User: What surface of the target does this binder cover?

Model: A patch of helices and loop on gluconokinase from Bdelloidea, which the 69-residue minibinder meets with two helices. Every structure and outcome here is inferred from computer predictions, with nothing measured.

User: The target sequence is: MPIVIIGGVTATGKTTTAKKLGDIYNWDYIEADEYHPQANIDKMHAGIALTDEDRLPWLRKLHEQLEKYSSLNQSCIITCSALKKTYRQILLTGTSDPDIKGKLPTEDFYLIMLTLSREELHKRLLQRQTEHFMNPALLESQLDTLELPKNDEDEPHMYIINCDGLTLDDIVHKIQNIVKQ

The starting binder is: VSEEEEEKEERLEELKEEYQKLFIAYVALVSIERKIKGTDPEMAKKIAKLAKGVTELLNEVKEEYDKAR

This is the structural model for those sequences.
């Protein structure tokens, strides 16, 4: 019963990818941003960067959702930027305690970080300007924050898909191959 | 069709175009800064300051667009 997180900076296609997979497998779709406390939402609307302390209660709530799905032997797919290693550890384990690194909520847990070149990300944000004005400094801040996962003892079952030149179907097929054991 | 609605739509389109050009300028400045940061950190600092100024202009154009909308 896979539990899948789709990560990445803005404009990488997290939501489109997660919704496509959820439709294919009939998985529950979870948008991580809906779990922010109002104080975090207010900061983000004011253009104020969240601190790690701001994110901790949010990440713990998401971890509780993952544990619920694991305990019920049910699948879900979650969109969450998950930019830093410490954020990913809290998602997996509920804590940043280094003694708990590498523990999975379930053996069927997967985190898939979507990446694009900086050039393609800028192009996508520029194209979005016809609908939403988004300051490109936000993207640069996310790229500065991003710590790519390694599929190692500290971060098991975490993968990177470079989406440059790939269609949505290509990306979805790559993820299906990863989660089909 | 009112003349005021046409002038408003033309102003909104002008603001979109200004934003897009400033966006492109910001991207170019950041790209240069990243390339030279290790070899010419003093010039990189000057470029970063210009890029910050462009982000302020981007915010101003967005505010003007939101007011005119």
């Amino acid at each position: 019963m896979p539990i899948v997180i789709i990560g990445g900076v803005t404009a990488t296609g997290k939501t489109t990818t997660a919704k496509k997979l959820g439709d294919i497998y009939n998985w529950d779709y979870i948008e991580a941003d809906e779990y922010h406390p109002q104080a975090n939402i207010d900061k983000m609307h004011a253009g104020i960067a969240l601190t790690d302390e701001d994110r901790l209660p949010w990440l713990r709530k998401l971890h509780e959702q993952l544990e619920k799905y694991s305990s019920l032997n049910q699948s879900c797919i979650i969109t969450c930027s998950a930019l830093k290693k410490t954020y990913r550890q809290i998602l997996l384990t509920g804590t940043s305690d280094p003694d708990i690194k590498g523990k999975l909520p379930t053996e069927d847990f997967y985190l898939i970080m979507l990446t694009l070149s900086r050039e393609e990300l800028h192009k996508r944000l520029l194209q979005r300007q016809t609908e939403h004005f988004m300051n490109p400094a936000l993207l640069e801040s996310q790229l500065d924050t991003l710590e790519l996962p390694k599929n190692d003892e500290d971060e098991p079952h975490m993968y990177i898909i470079n989406c440059d030149g790939l269609t949505l179907d290509d990306i979805v097929h790559k993820i299906q191959n990863i989660v089909k054991q | 069709v009112s003349e005021e609605e046409e002038e408003k739509e033309e102003r909104l389109e002008e603001l979109k175009e200004e934003y897009q050009k400033l966006f492109i300028a910001y991207v170019a400045l950041v790209s240069i800064e990243r390339k030279i940061k290790g070899t010419d950190p003093e010039m990189a600092k000057k470029i970063a300051k210009l890029a910050k100024g462009v982000t302020e202009l981007l915010n101003e154009v967005k505010e003007e667009y939101d007011k005119a909308r």

Call the best design so far the template. Round one makes Y19A, Y26I, V30K and R34Q. Binder Tyr19 touches target Phe133 and hydrogen-bonds to the Met134 and Asn135 backbone; Tyr26 touches Pro136, Ala137 and Glu140; Val30 meets Glu140, and Arg34 meets Arg118. How does the variant compare?

Model: It is predicted to bind far worse, with no reliable placement. Shrinking two aromatic side chains may remove too much packing.

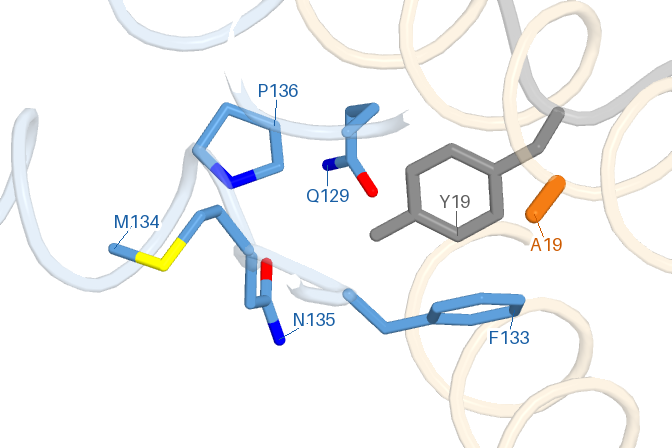
Y19A beside target Phe133, Met134 and Asn135, with the old side chain gray, the new orange and target residues blue. In every panel, a dashed line is a polar contact in that particular model; the text goes by what most predictions agree on, which may be fewer bonds.

User: Next come K8R, K16R, V27I and L50R. Lys16 touches target Phe133, Val27 touches His122, and the others lack steady contacts. Will binding be worse?

Model: No, about equal in the prediction. Contacts persist, probably because both interface replacements are conservative.

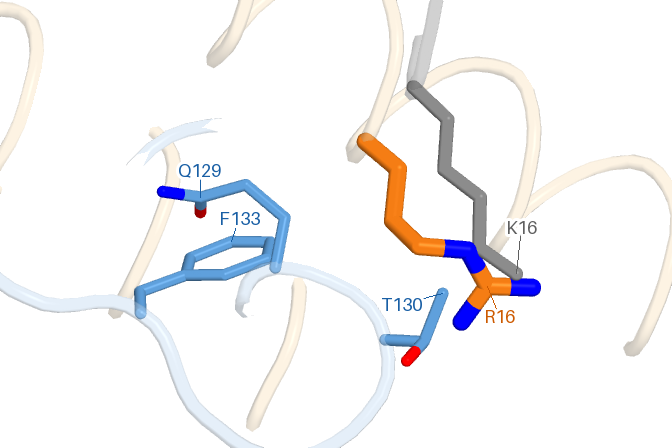
K16R near target Thr130 and Phe133.

User: What does K16R alone, beside target Phe133, do to affinity?

Model: Predicted affinity is essentially unchanged. Arginine, also long and positive, keeps that contact.

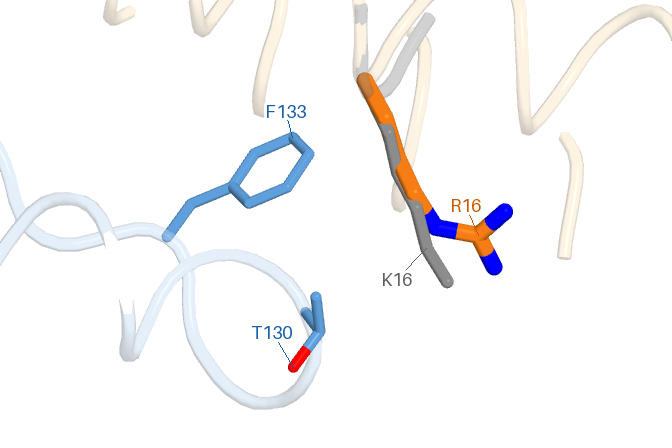
K16R with target Thr130 and Phe133.

User: Suppose the template acquires Y19I, V27T, L58V and Y65L. Tyr19 and Tyr65 touch target Phe133, Val27 His122, and Leu58 Pro136. Which way does binding move?

Model: Sharply downward, most likely, and the pose becomes uncertain. Trimming three side chains around the target loop together may leave it poorly supported.

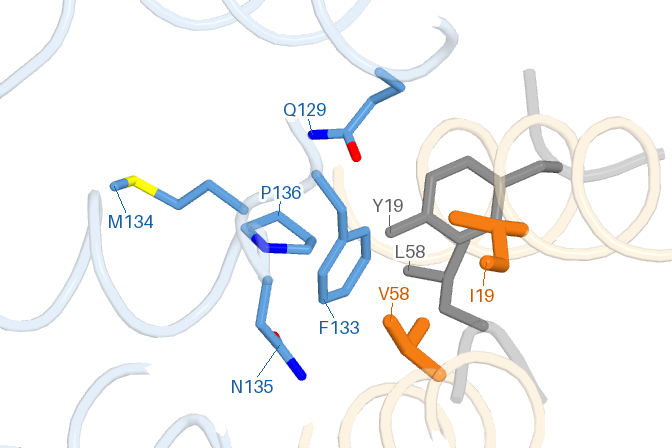
Y19I and L58V around target Phe133 and Pro136.

User: Would L58F, replacing the second-helix leucine against target Pro136, bind better or worse?

Model: Far worse, the model predicts, with no dependable pose. The ring may be too bulky for the space this template offers.

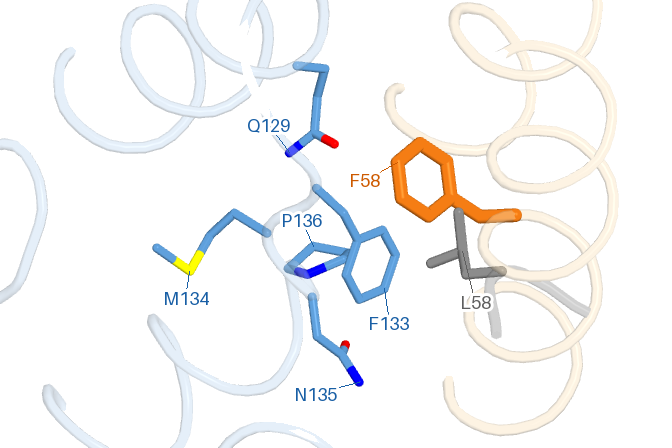
L58F near target Phe133, Asn135 and Pro136.

User: I'm considering Q20I, Y26Q, R34G and K62L. The old residues touch target Leu126, the Pro136 patch, Arg118 and Phe133, respectively. Does binding improve?

Model: It is expected to drop steeply, without a convincing placement. Losing the Tyr26 ring or putting flexible glycine in a helix could contribute.

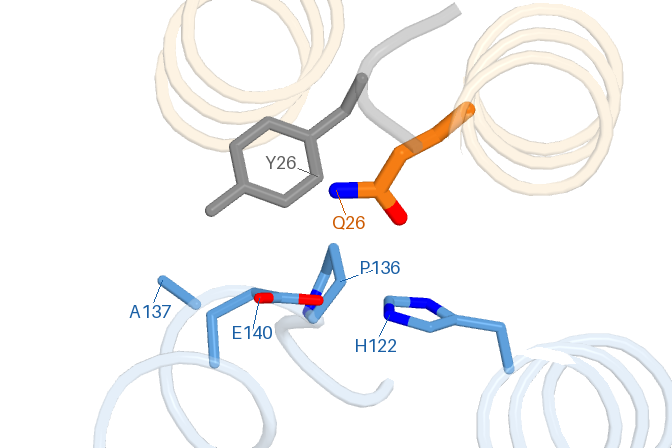
Y26Q facing target Pro136, Ala137 and Glu140.

User: Take F23M, V27L, V30R and T55N. Phe23 touches target Leu125, Leu126, Gln129 and Pro136; Val27 touches His122, and Val30 Glu140; Thr55 only grazes Asn135 and Ala137. How does this compare?

Model: It is predicted to bind better and becomes the template. Met23 keeps all but Gln129, Leu27 adds Pro136, and Arg30 forms a salt bridge with Asp144. Asn55 hydrogen-bonds to Asn135 and the Ala46 backbone, which binder Asn59 now also reaches. Matched charges and added hydrogen bonds plausibly help, though no replacement is isolated.

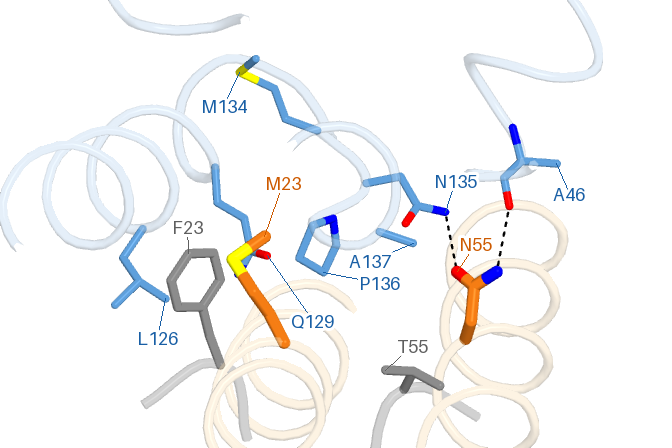
F23M and T55N among target Ala46, Leu126, Asn135 and Pro136.

User: Now Q20N, Y26F, R34G and N55H. In this template Gln20 touches target Gln129, Tyr26 touches Pro136 and Ala137, Arg34 pairs with Glu140, and Asn55 bonds to Ala46 and Asn135. Is binding worse?

Model: Yes, far worse in the prediction. Gly34 loses its contacts, His55 makes neither hydrogen bond, and hydrophobic packing shifts. Asn20 bonds to Gln129, Phe26 trades Ala137 for Glu140, and Arg30 pairs with Glu140, apparently without making up the loss.

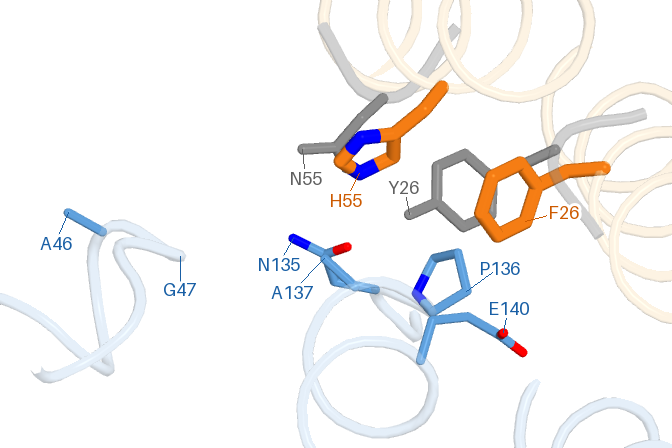
N55H and Y26F near target Ala46, Asn135, Pro136 and Glu140.

User: What do K16A, L27N, N55H and Y65F do to affinity? Lys16 and Tyr65 touch target Phe133, Leu27 touches His122 and Pro136, and Asn55 bonds to Ala46 and Asn135.

Model: They greatly lower predicted affinity and leave the pose unresolved. Polar asparagine may suit Leu27's packing site poorly, and histidine may miss Asn55's bonds.

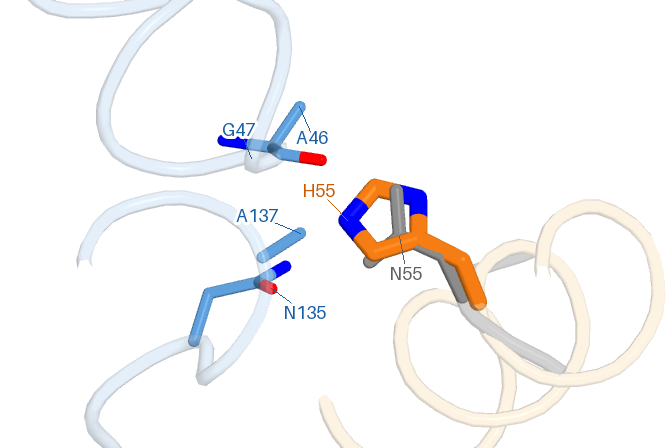
N55H, laid onto the template's pose, near target Ala46 and Asn135.

User: If the template acquires L27P, against target His122 and Pro136, where does binding go?

Model: Probably nowhere. Pro27 keeps only His122, while binder Gln20 gains Leu126. Proline usually strains a helix, so this predicted tolerance deserves caution.

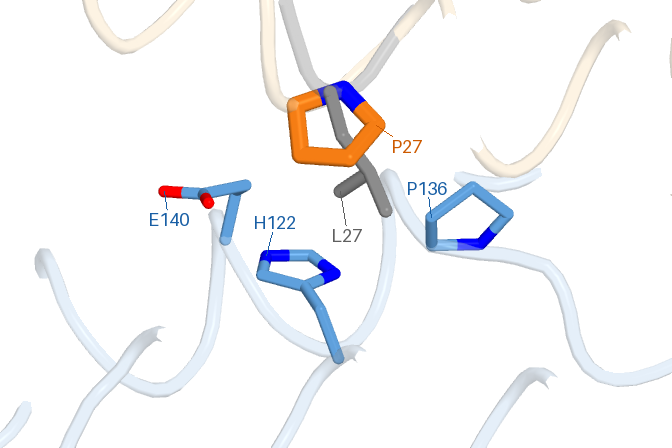
L27P facing target His122, Pro136 and Glu140.

User: Would K16M, M23F, Y26F and Y65F bind better or worse? Lys16 and Tyr65 touch target Phe133; Met23 touches Leu125, Leu126 and Pro136; Tyr26 touches Pro136 and Ala137.

Model: Far worse, according to the model. All four keep their partners, so the contacts don't explain it.

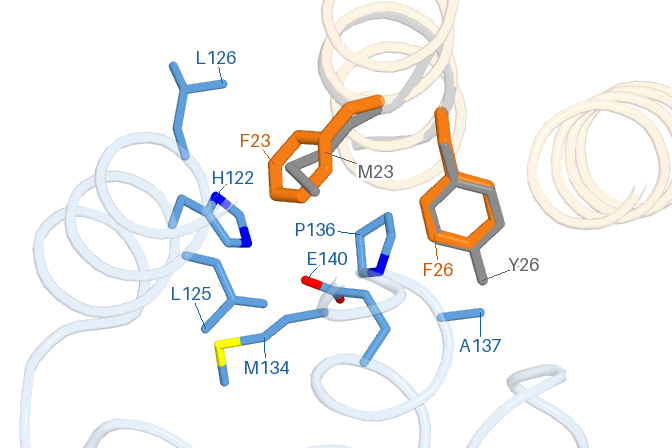
M23F and Y26F against target Leu125, Leu126, Pro136 and Ala137.

User: I'm weighing Y65F alone, where tyrosine rests on target Phe133. Better or worse?

Model: Neither; predicted binding is about the same. The ring still meets Phe133, so the hydroxyl seems dispensable, and the previous drop probably involves the other replacements.

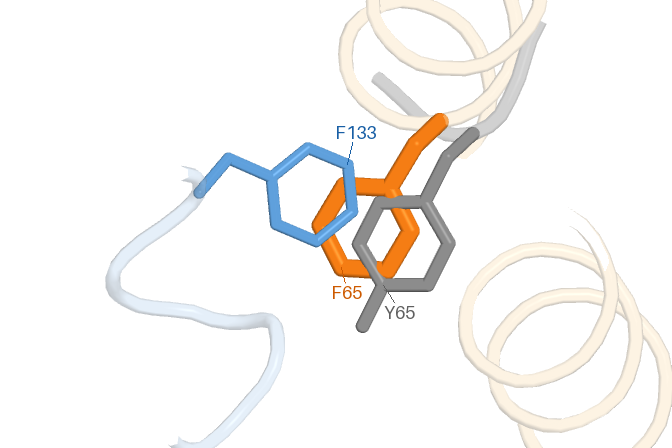
Y65F beside target Phe133.

User: Binder Tyr19 now touches target Phe133 and Met134 and bonds to the latter's backbone. Following Y19I, how does the binder compare?

Model: It is predicted to bind better, and this becomes the template. Ile19 keeps only Phe133, which gains binder Met23 and Leu58 as neighbors and loses Lys16 and Tyr65. Binder Lys62 reaches Thr130. The smaller side chain may let Phe133 settle between the helices. Round four's drop therefore probably reflects the accompanying replacements or the older template.

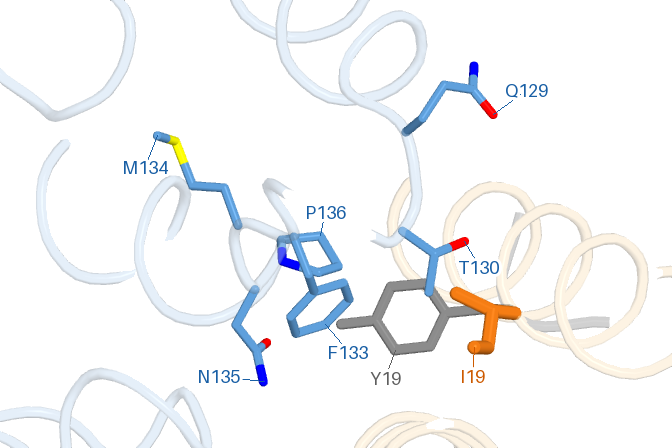
Y19I with target Thr130, Phe133 and Met134.

User: Leu58 now touches target Phe133 and Pro136. Will L58F bind worse here?

Model: No, about equally, the model suggests, so leucine stays. Phe58 adds Asn135; binder Lys16 and Tyr65 return to Phe133, Arg69 bonds to the Glu131 backbone, and contacts with Thr130 are lost. Ile19 may leave room that was missing in round five, though the round seven replacements also separate these templates.

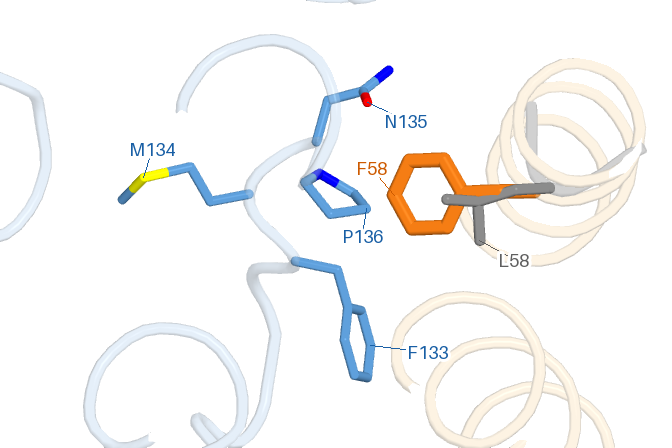
L58F against target Phe133, Asn135 and Pro136.

User: What do N55K, L58Y, K62R and R69S do to affinity? Asn55 bonds to target Ala46 and Asn135, Leu58 touches Phe133 and Pro136, Lys62 touches Thr130 and Phe133, and Arg69 touches Glu131.

Model: Predicted affinity falls sharply, with no trustworthy pose. Lysine may be too long for Asn55's bonds, and tyrosine may bury a hydroxyl awkwardly.

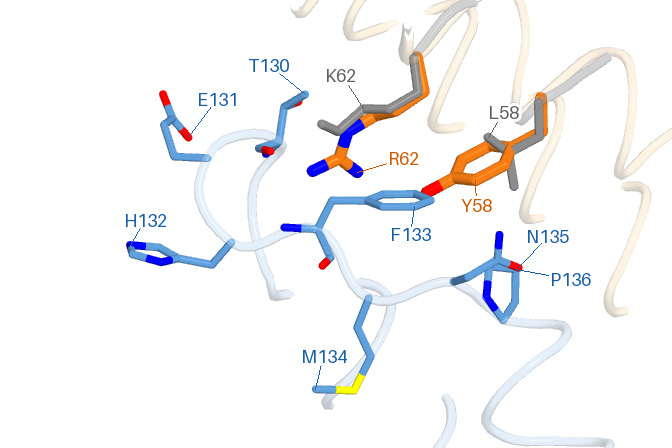
K62R and L58Y, laid onto the template's pose, near target Thr130, Phe133 and Pro136.

User: Suppose the template acquires K16L, I24F, L27F and Y65F. Lys16 forms a salt bridge with target Glu131, Ile24 touches Leu126, Leu27 touches His122, Leu126, Pro136 and Glu140, and Tyr65 touches Thr130. Which way does binding move?

Model: Downward, most likely. Leu16 swaps the salt bridge for contact with Thr130, which Phe65 and Lys62 leave. Phe24 keeps Leu126, while Phe27 trades Leu126 and Glu140 for Leu125 and Leu139. The lost charge pair or crowding by the rings could be responsible.

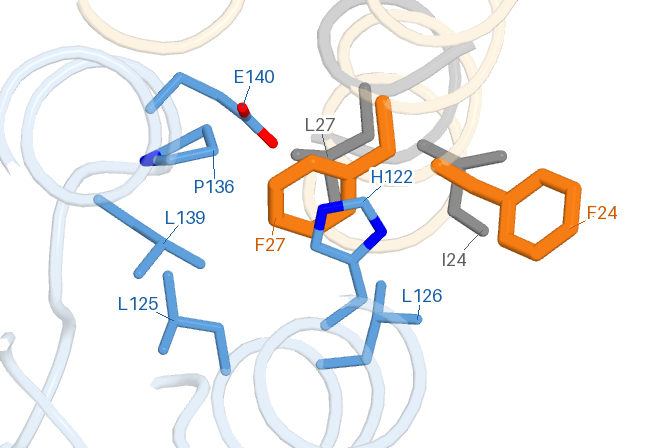
L27F and I24F near target His122, Leu125, Leu126 and Leu139.

User: Which design is best overall?

Model: The one carrying Y19I, F23M, V27L, V30R and T55N. It is predicted to bind far better than the start, with a confidently modelled interface.

Its sequence is: VSEEEEEKEERLEELKEEIQKLMIAYLALRSIERKIKGTDPEMAKKIAKLAKGVNELLNEVKEEYDKAR

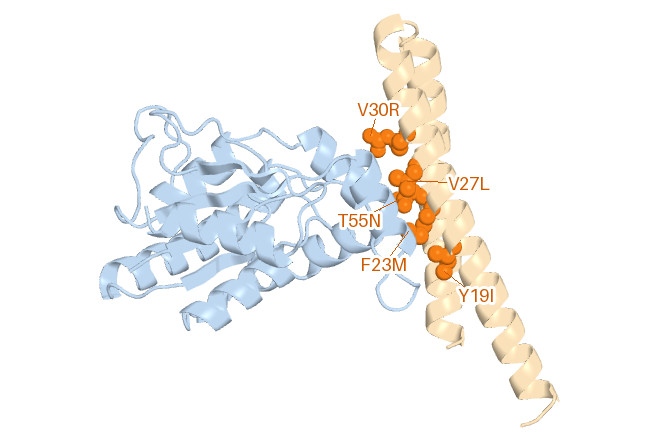
The final complex, with the target pale blue, the binder pale orange and side chains that differ from the start as orange spheres.

User: What does this target want from a binder?

Model: The predictions favor moderately sized hydrophobic side chains at the center: binder Ile19, Met23 and Leu58 around target Phe133, with Ile24, Tyr26 and Leu27 covering Leu126, Pro136 and His122. At the edges they favor Arg30 and Arg34 opposite the target's acidic Asp144 and Glu140, Lys16 opposite Glu131, and Asn55 and Asn59 bonding to Ala46 and Asn135. Only Ile19's benefit is shown in isolation.

They discourage replacing Tyr26, Arg34 or Asn55, since every such variant fares far worse in the model, though always alongside other replacements. Avoid trimming several contacts around Phe133 at once, and be wary of adding aromatic bulk, whose fit appears to depend on its neighbors.